Substitutions in an antibody Fv against archaeal ATP synthase subunit alpha

The starting design is an antibody Fv of 223 residues, modelled against strands, loops and a short helical stretch of an archaeal ATP synthase subunit alpha.

The target, possibly one domain of the subunit: MSAEIFKVAGPVVVATGMDAQMYDVVYVGKEELMGEVIQIEGEKSYIQVYEDTTGVKPGEPVKKHRTTTIRRTRSGPTRLDL

The starting design: VH: QVQLQESGPGLVKPSETLSLTCTVSGFSVRYYLSHWVRQAPGKGLEWLGVIIGPVGAKYNTPFTSRLTISVDTSKNQFSLKLSSVTAADTAVYYCARTLRGAIDHWGQGTLVTVSS VL: EIVLTQSPDFQSVTPKEKVTITCRASQSVNSYLHWYQQKPDQSPKLLIKHASELESGIPSRFSGSGSGTDFTLTINSLEAEDAATYYCQQNYKRPVTFGQGTKLEIK

Computed backbone of the complex, before any changes:
């Protein structure tokens, strides 16, 4: 089972195949852009990404945050902020 | 350096539209969820709604017919319009930012009085 | 709509003593319960996020616990500056709701 991007709508990314809960921290695309789940509709999770999503495309991976691994993003909150 | 500041008229007549703007610095309204919350004098906090970028706004149920929340990303601002106001809408209005559901930054608040 | 009920509504407390405030949710909010302090004529300030996580810059005498429906804010050794109204808030399910508030007064 793999989570991947279904649609990119500006800073909001829609993902499928992710067993997510509201406000899960996620990493979007090959660049692993940090965001949070802000809405769930059936199999779709809507992710507010904290930075520009230019270049992120459907089919790229989405990964849930693991509590032990992430130190910072390029322009968004750090693990301590979350 | 995250700051939010409410602005707008402090006095609004009954039946008219209350209009407020929140000016933001230290983050982009494009990438974060922005909310409006109010507090009637001597009362508790009441959530009004949130703007979720291209997804649109979500409103608390009592306000769905009267409330519009909008965003202007070029000015780094978001706004509230509440139509058909009555004395019950007299309150301090706060703009706010959330991160994973917690309101980590609040504006200083602005009192709006609805009176003839 | 998830109703949050705080207890007590009001408490007068001696400095240096421990204070406990509770918040009960009408249905589970998992850990998405947050605590705020509001002093007179000021904006609320985030103290505790996600039930138990202390916000940066908040003194360590503040702590939170709980999950699901029952949550507690604890002030371990009360200071005079802690006189304020305290609110719990959930954002697990829209609409966002707040508890009715607990006013603490220092004797």
């Amino acid at each position: 089972m793999s989570a991947e991007i279904f649609k990119v709508a500006g800073p909001v990314v829609v993902a499928t195949g992710m067993d997510a809960q509201m406000y899960d921290v996620v990493y979007v695309g090959k660049e692993e852009l940090m965001g949070e789940v802000i809405q769930i509709e059936g199999e779709k999770s809507y992710i507010q990404v904290y930075e520009d999503t230019t270049g992120v495309k459907p089919g790229e991976p989405v990964k849930k945050h693991r509590t032990t691994t992430i130190r910072r993003t390029r322009s968004g909150p750090t693990r301590l902020d979350l | 350096q995250v700051q939010l500041q409410e602005s707008g008229p402090g006095l609004v007549k009954p039946s008219e539209t209350l209009s407020l703007t929140c000016t933001v610095s230290g983050f982009s309204v494009r990438y974060y969820l922005s909310h409006w919350v109010r507090q009637a004098p001597g009362k508790g906090l009441e959530w009004l709604g949130v703007i979720i970028g291209p997804v649109g706004a979500k409103y608390n149920t009592p306000f769905t017919s009267r409330l519009t929340i909008s965003v202007d990303t070029s000015k780094n601002q978001f706004s509230l319009k509440l139509s058909s106001v009555t004395a019950a809408d007299t309150a301090v209005y706060y703009c706010a930012r959330t991160l994973r559901g917690a309101i980590d930054h609040w504006g200083q608040g602005t009192l709006v009085t609805v009176s003839s | 709509e998830i109703v949050l009920t705080q207890s007590p509504d009001f408490q007068s407390v001696t400095p240096k003593e421990k204070v406990t405030i509770t918040c009960r949710a009408s249905q589970s909010v998992n850990s998405y319960l947050h605590w705020y302090q509001q002093k007179p004529d000021q904006s609320p300030k985030l103290l505790i996020k996600h039930a138990s996580e202390l916000e940066s810059g908040i003194p360590s005498r503040f702590s939170g616990s709980g999950s699901g429906t029952d949550f507690t804010l604890t002030i371990n050794s009360l200071e005079a500056e802690d006189a304020a109204t305290y609110y719990c808030q959930q954002n697990y399910k829209r609409p966002v709701t707040f508890g009715q508030g607990t006013k603490l007064e220092i004797k």

Every structure and binding outcome here is computed, and none is measured. H: and L: mark the antibody's heavy and light chains, target residues have no prefix, and numbering is sequential along each chain.

In CDR-H1, H:R30 and H:Y31 rest against P11 and make backbone hydrogen bonds to Q48. H:Y31 also covers Y50, E51 and D52, while H:Y32 meets Y50 and H:L33 meets I38 and Q48. CDR-H2 lies over the nonpolar A9, V12 and I38. In CDR-H3, H:L99 sits among Y50, P77, D81 and L82, and H:R100 bridges the backbones of Y23 and L82. From the light chain, L:Y32 and L:N91 contact Y23, and L:K49 reaches D81.

Each trial alters the best design so far, called the parent sequence.

Problem: Is the H:G53I variant predicted to outperform the starting design at binding?

Solution: No, it is predicted to underperform badly. This CDR-H2 glycine has no consistent target contact, and the variant cannot be placed reliably, so contacts do not explain the loss. In this parent, the loop may be unable to accommodate a branched side chain.

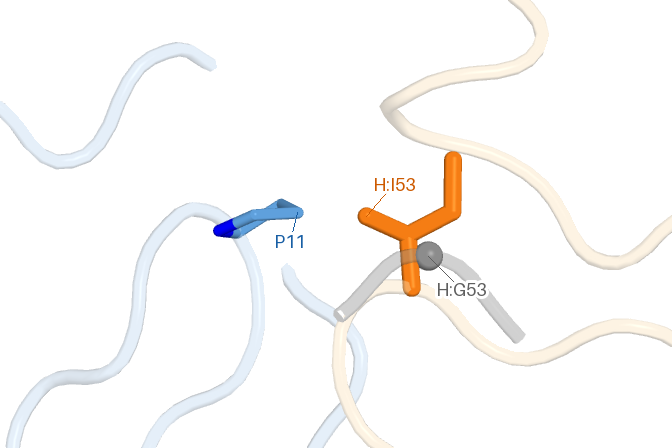
H:G53I beside P11, with the old side chain gray, the new one orange and the target blue. Each close-up shows one of several predicted models, with close polar atoms joined by dashes; some don't hold up in repeat predictions, and the text doesn't count them.

Problem: Does H:V55K/L:R94W gain or lose affinity?

Solution: It loses a great deal of predicted affinity. H:V55 in CDR-H2 lies against V12, while L:R94 in CDR-L3 only grazes I38 and Q39. The new contacts are uncertain. A charge at a nonpolar contact or a bulky ring at the edge could each be responsible.

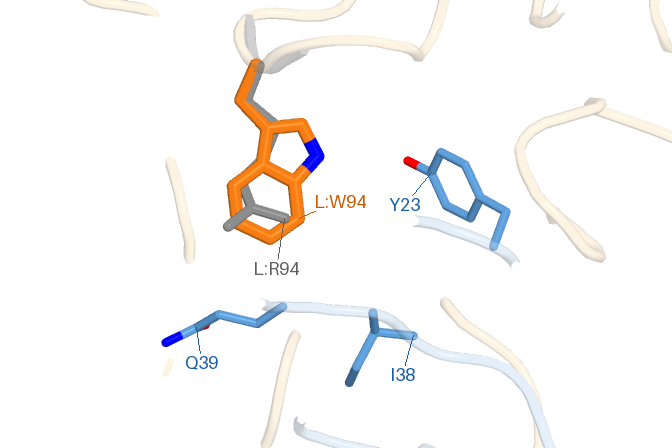
L:R94W near Y23, I38 and Q39, with the variant superimposed on the parent.

Problem: Does L:K49R/L:Y92F make the association less stable?

Solution: Yes, the modelled association is much less stable. The framework residue L:K49 hydrogen-bonds to the backbone of D81, and L:Y92 in CDR-L3 brushes M22. Keeping the charge and the ring looks conservative, yet the variant has no dependable placement. Neither substitution can be blamed individually.

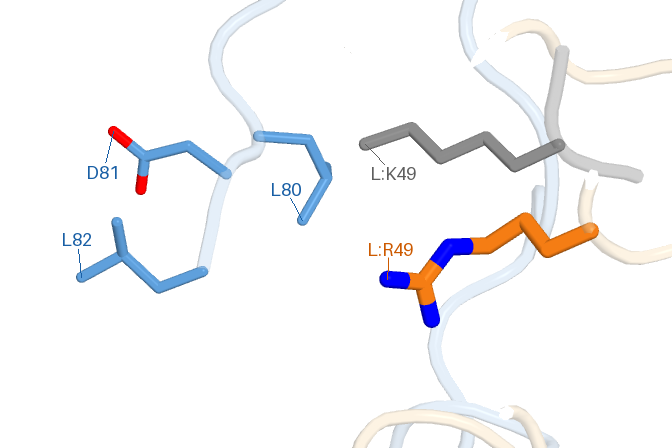
L:K49R with target residues L80, D81 and L82.

Problem: Is H:Y31R/L:N91Q affinity-enhancing, affinity-reducing or affinity-neutral?

Solution: It is predicted to be affinity-reducing. H:Y31 spans P11 and the Y50 loop, while L:N91 in CDR-L3 holds Y23 through packing and hydrogen bonds. The flexible replacements may fit less snugly, but their contacts are unresolved and this pair does not separate their effects.

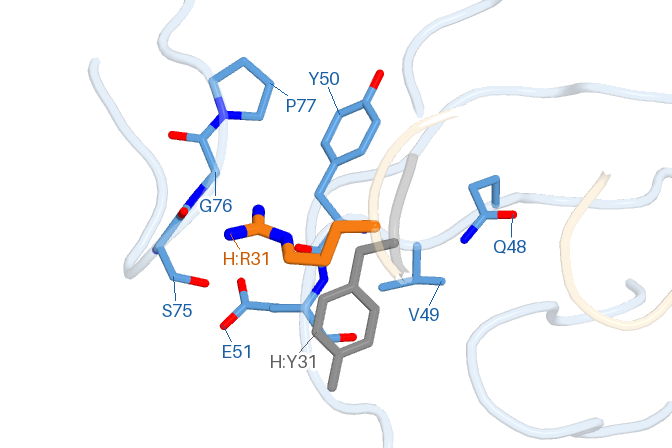
H:Y31R overlaid on the parent complex, near Q48 to E51 and S75 to P77.

Problem: Does H:P54V leave the antibody binding better or worse?

Solution: Far worse, by prediction. H:P54 in CDR-H2 sits against A9 and V12, and where valine would settle is unclear. Both side chains are nonpolar, so the trouble may lie in valine's branched shape or its effect on the turn of the loop.

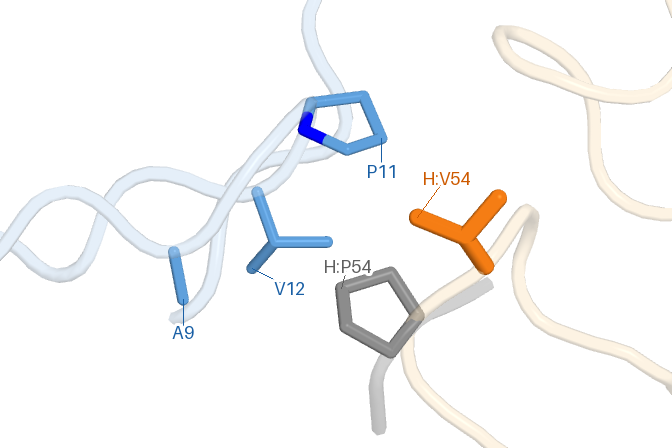
H:P54V beside target residues A9, P11 and V12.

Problem: Does L:N91Q/L:Y92N outperform the parent sequence?

Solution: No, its computed binding falls far short. These CDR-L3 neighbours face Y23 and M22, with L:N91 providing the closer contact. The variant's arrangement is uncertain, and either lengthening the amide or removing the aromatic ring could matter.

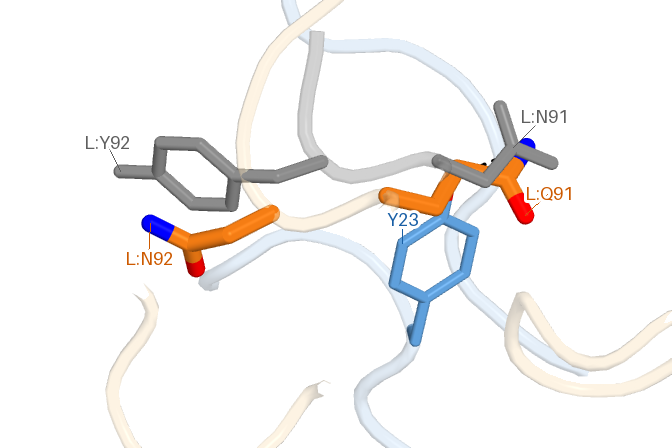
L:N91Q/L:Y92N next to target residue Y23.

Problem: Does H:Y31R alone gain or lose affinity?

Solution: Predicted affinity drops sharply. Tyrosine offers a broad, rigid surface to P11, Y50, E51 and D52. Arginine might seem a natural partner for the acidic pair, but no reliable contacts emerge for it, suggesting that charge cannot replace the ring's fit.

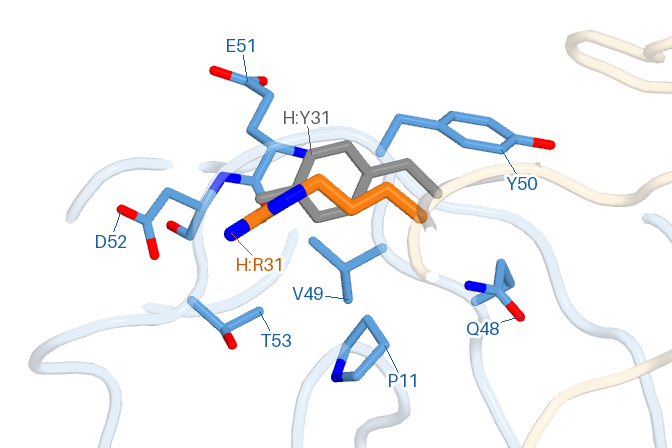
H:Y31R with P11 and the target stretch from Q48 to T53.

Problem: Does L:R94K destabilise the association?

Solution: Yes, the association is expected to be less stable. L:R94 only skims I38 and Q39, and the lysine variant cannot be positioned with confidence, so contacts explain little. Arginine's longer reach and wider hydrogen-bonding tip may be useful at this edge.

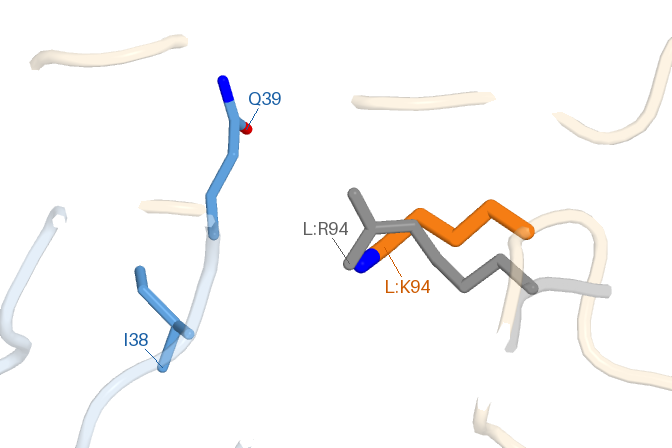
L:R94K near target residues I38 and Q39.

Problem: Is L:N91Q alone enhancing, reducing or neutral for affinity?

Solution: It strongly reduces predicted affinity. L:N91 lies against Y23 and hydrogen-bonds to it through both backbone and side chain. Glutamine keeps the amide but adds a methylene. Its contacts are unknown, though crowding beside Y23 is a plausible cause.

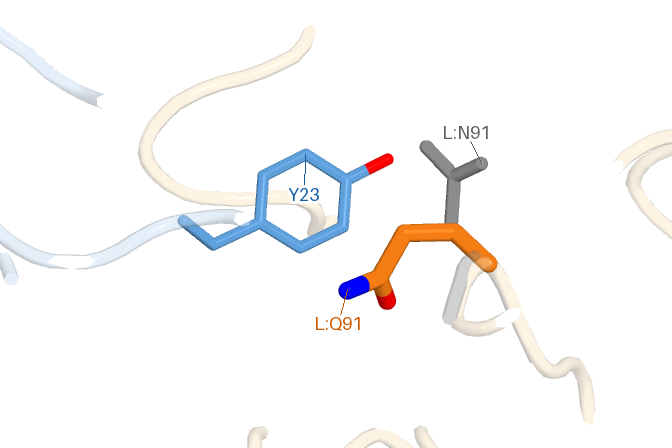
L:N91Q beside Y23, with the variant superimposed on the parent.

Problem: Is binding better or worse with H:Y31L?

Solution: Modelled binding is much worse. Leucine is hydrophobic, but shorter than tyrosine and not flat. The variant has no trustworthy placement, and nonpolar bulk alone seems insufficient to span P11 and the Y50 loop.

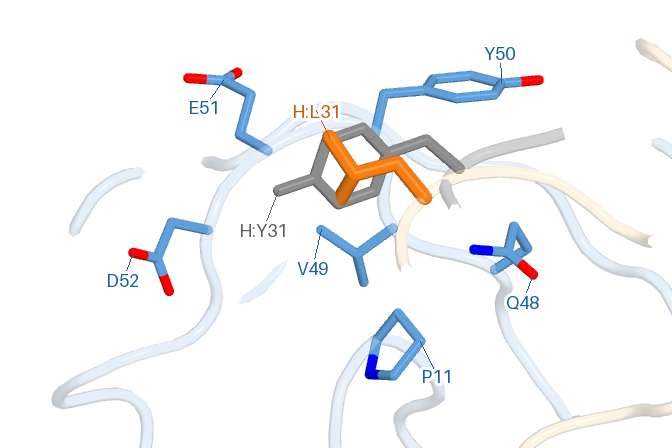
H:Y31L with target residues P11 and Q48 to D52.

Problem: Does H:Y31S outperform the parent sequence at binding?

Solution: No, it is predicted to underperform by a wide margin. Serine keeps a hydroxyl but gives up the ring that meets P11 and Y50. Its own contacts are unresolved, but it is probably too small to cover that surface.

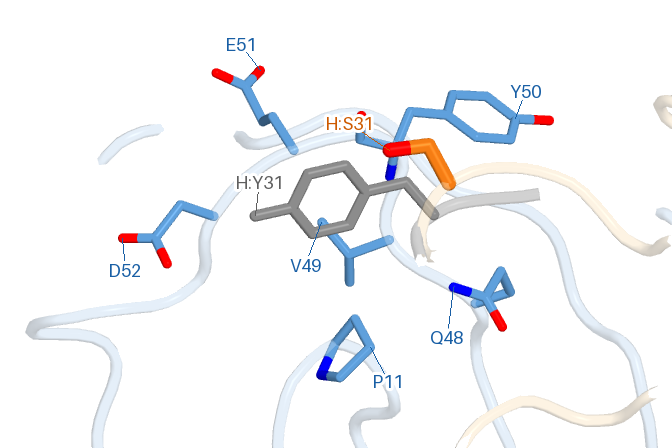
H:Y31S overlaid on the parent complex, with P11 and Q48 to D52.

Problem: Does L:K49L gain or lose affinity?

Solution: It suffers a large loss of computed affinity. Lysine donates a hydrogen bond to the backbone of D81 in the helical stretch, which leucine's side chain cannot do. Although the variant's placement is uncertain, this suggests that the framework contact matters.

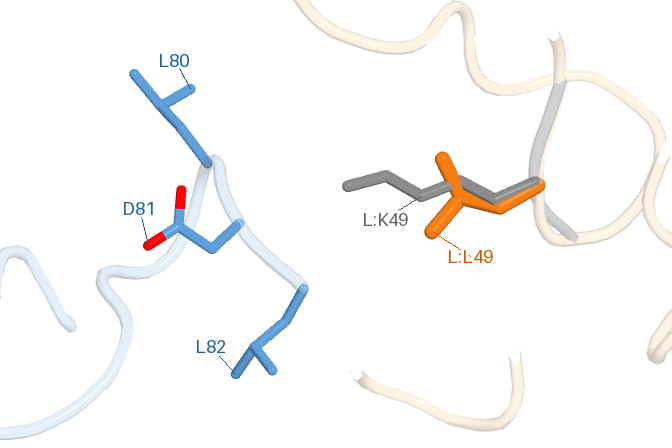
L:K49L superimposed on the parent, near L80, D81 and L82.

Problem: Does H:R100Y make the complex less stable?

Solution: Yes, the predicted complex is far less stable. H:R100 hydrogen-bonds to the backbones of Y23 and L82, leans on V25 and L82, and bonds to E36 through its own backbone. No clear arrangement emerges for tyrosine, whose rigid ring and lone hydroxyl are unlikely to reproduce that bridge.

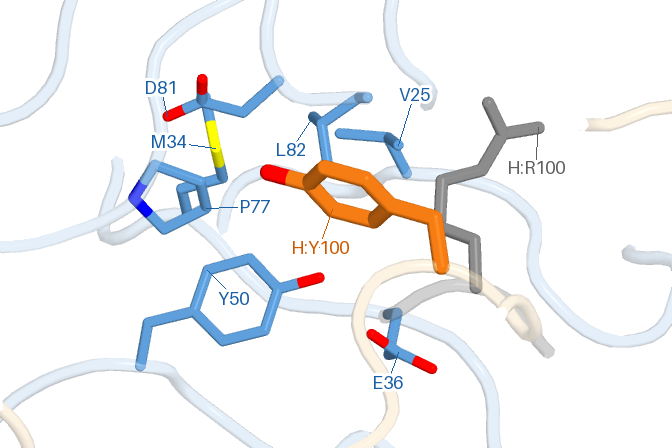
H:R100Y overlaid on the parent complex, among V25, M34, E36, Y50, P77, D81 and L82.

Problem: Does H:Y31F count as affinity-enhancing, affinity-reducing or affinity-neutral?

Solution: It is predicted to be strongly affinity-reducing. Phenylalanine removes only the hydroxyl, so the whole tyrosine appears important against P11 and the Y50 loop. The contacts do not show why: the parent's hydrogen bond to Q48 uses its backbone, and the variant's contacts are uncertain.

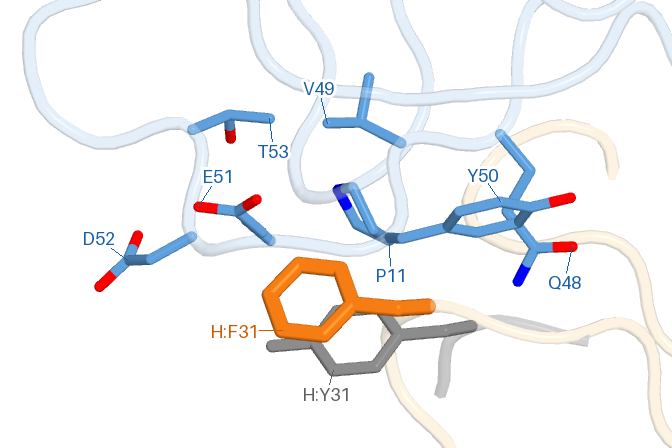
H:Y31F with target residues P11 and Q48 to T53.

Problem: Does L:N91G leave binding better or worse?

Solution: Predicted binding is better. Glycine gives up asparagine's packing and side-chain hydrogen bond with Y23 but keeps the backbone hydrogen bond. Together with the glutamine result, this suggests that Y23 benefits more from room than from an amide partner. L:N91G is carried forward into the parent sequence.

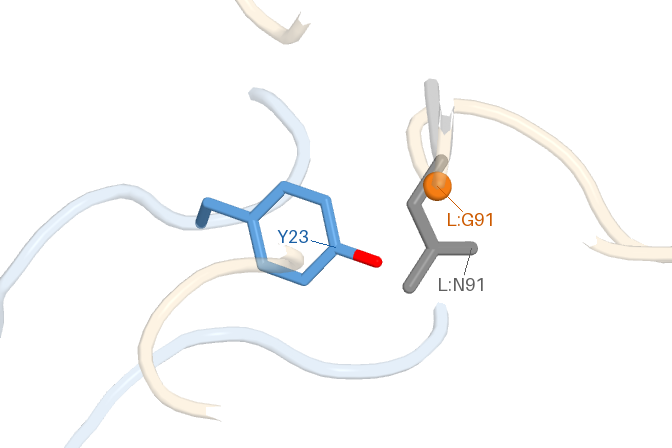
L:N91G next to target residue Y23.

Problem: With L:N91G in place, does H:Y31R outperform the parent sequence?

Solution: No, its expected binding is again far poorer. Tyrosine still covers P11, Y50, E51 and D52 in the parent, and the arginine variant still lacks a reliable placement. The light-chain change does not appear to relax the preference in CDR-H1.

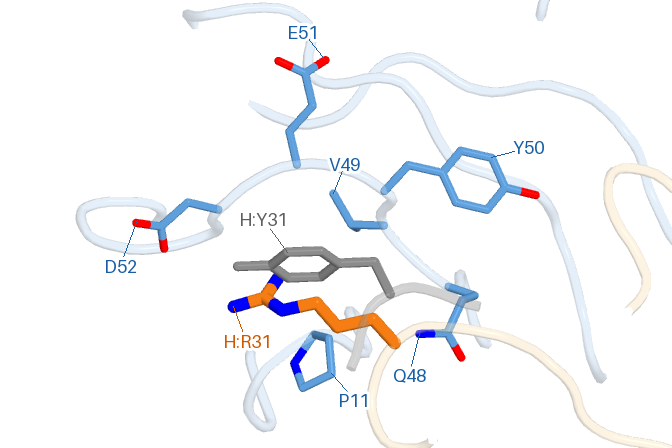
H:Y31R beside target residues P11 and Q48 to D52.

Problem: Does H:P54G/L:Y92L gain or lose affinity?

Solution: It gains predicted affinity. H:P54 rests on A9, P11 and V12 in this parent, whereas glycine only grazes A9. Meanwhile, L:L92 settles against M22, where tyrosine merely brushed M22 and Y23. Leucine may suit the nonpolar methionine, and glycine may let CDR-H2 relax, but neither effect is isolated. Both substitutions join the parent sequence.

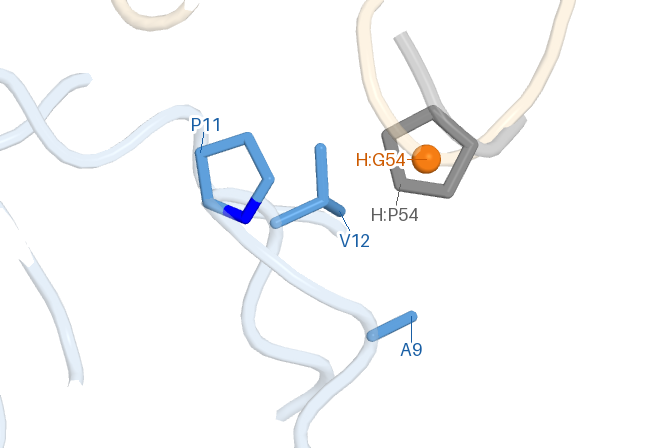
H:P54G with target residues A9, P11 and V12.

Problem: In this parent, does H:G53I make the association less stable?

Solution: No, the modelled association becomes far more stable. H:G53 has only glancing contact with P11, V12 and Q48, while isoleucine presses against the nonpolar ring of P11. The same substitution fares very badly in the starting design, so its value depends on context. The neighbouring H:G54 may give the loop freedom to seat it, although the light chain also differs. H:G53I is kept.

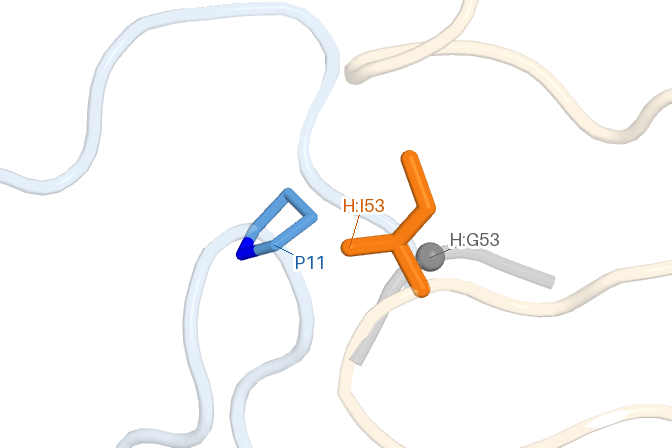
H:G53I next to target residue P11.

The best design carries H:G53I/H:P54G/L:N91G/L:Y92L and is predicted to bind far better than the start, with a confidently modelled interface.

Its sequence: VH: QVQLQESGPGLVKPSETLSLTCTVSGFSVRYYLSHWVRQAPGKGLEWLGVIIIGVGAKYNTPFTSRLTISVDTSKNQFSLKLSSVTAADTAVYYCARTLRGAIDHWGQGTLVTVSS VL: EIVLTQSPDFQSVTPKEKVTITCRASQSVNSYLHWYQQKPDQSPKLLIKHASELESGIPSRFSGSGSGTDFTLTINSLEAEDAATYYCQQGLKRPVTFGQGTKLEIK

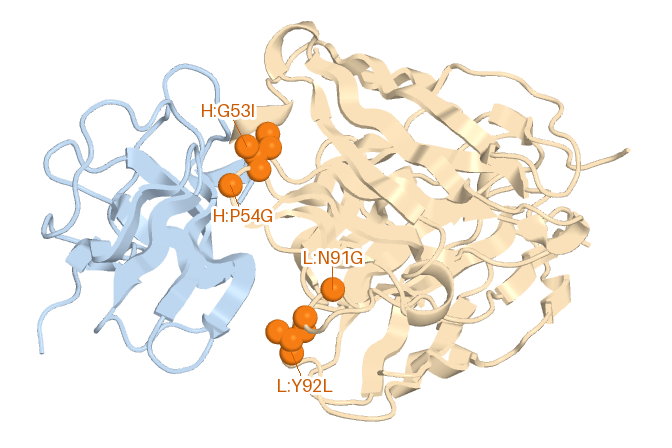
The whole final complex, with the target pale blue, the antibody pale orange and side chains that differ from the start as orange spheres.

The predictions favor tyrosine at H:31 across P11 and the Y50 loop, arginine at H:100 bridging the backbones of Y23 and L82, and lysine at L:49, which reaches the backbones of L80 and D81 in the final model. They also favor arginine at L:94, which there hydrogen-bonds to Q39. H:R30, H:Y32, H:L33, H:I52, H:L99 and L:Y32 supply further contacts, though no trial tests them.

Around these anchors, the favored design has nonpolar side chains beside glycines: H:I53 on P11 next to H:G54, and L:L92 on M22 next to L:G91, whose backbone holds Y23. H:V55 adds nonpolar contact with V12 and Y46. The predictions argue against replacing H:Y31, even with phenylalanine, and against tyrosine at H:100, leucine at L:49, lysine at L:94, glutamine at L:91 and valine at H:54. They favor isoleucine at H:53 alongside the other retained substitutions, but not on its own in the original proline-containing loop.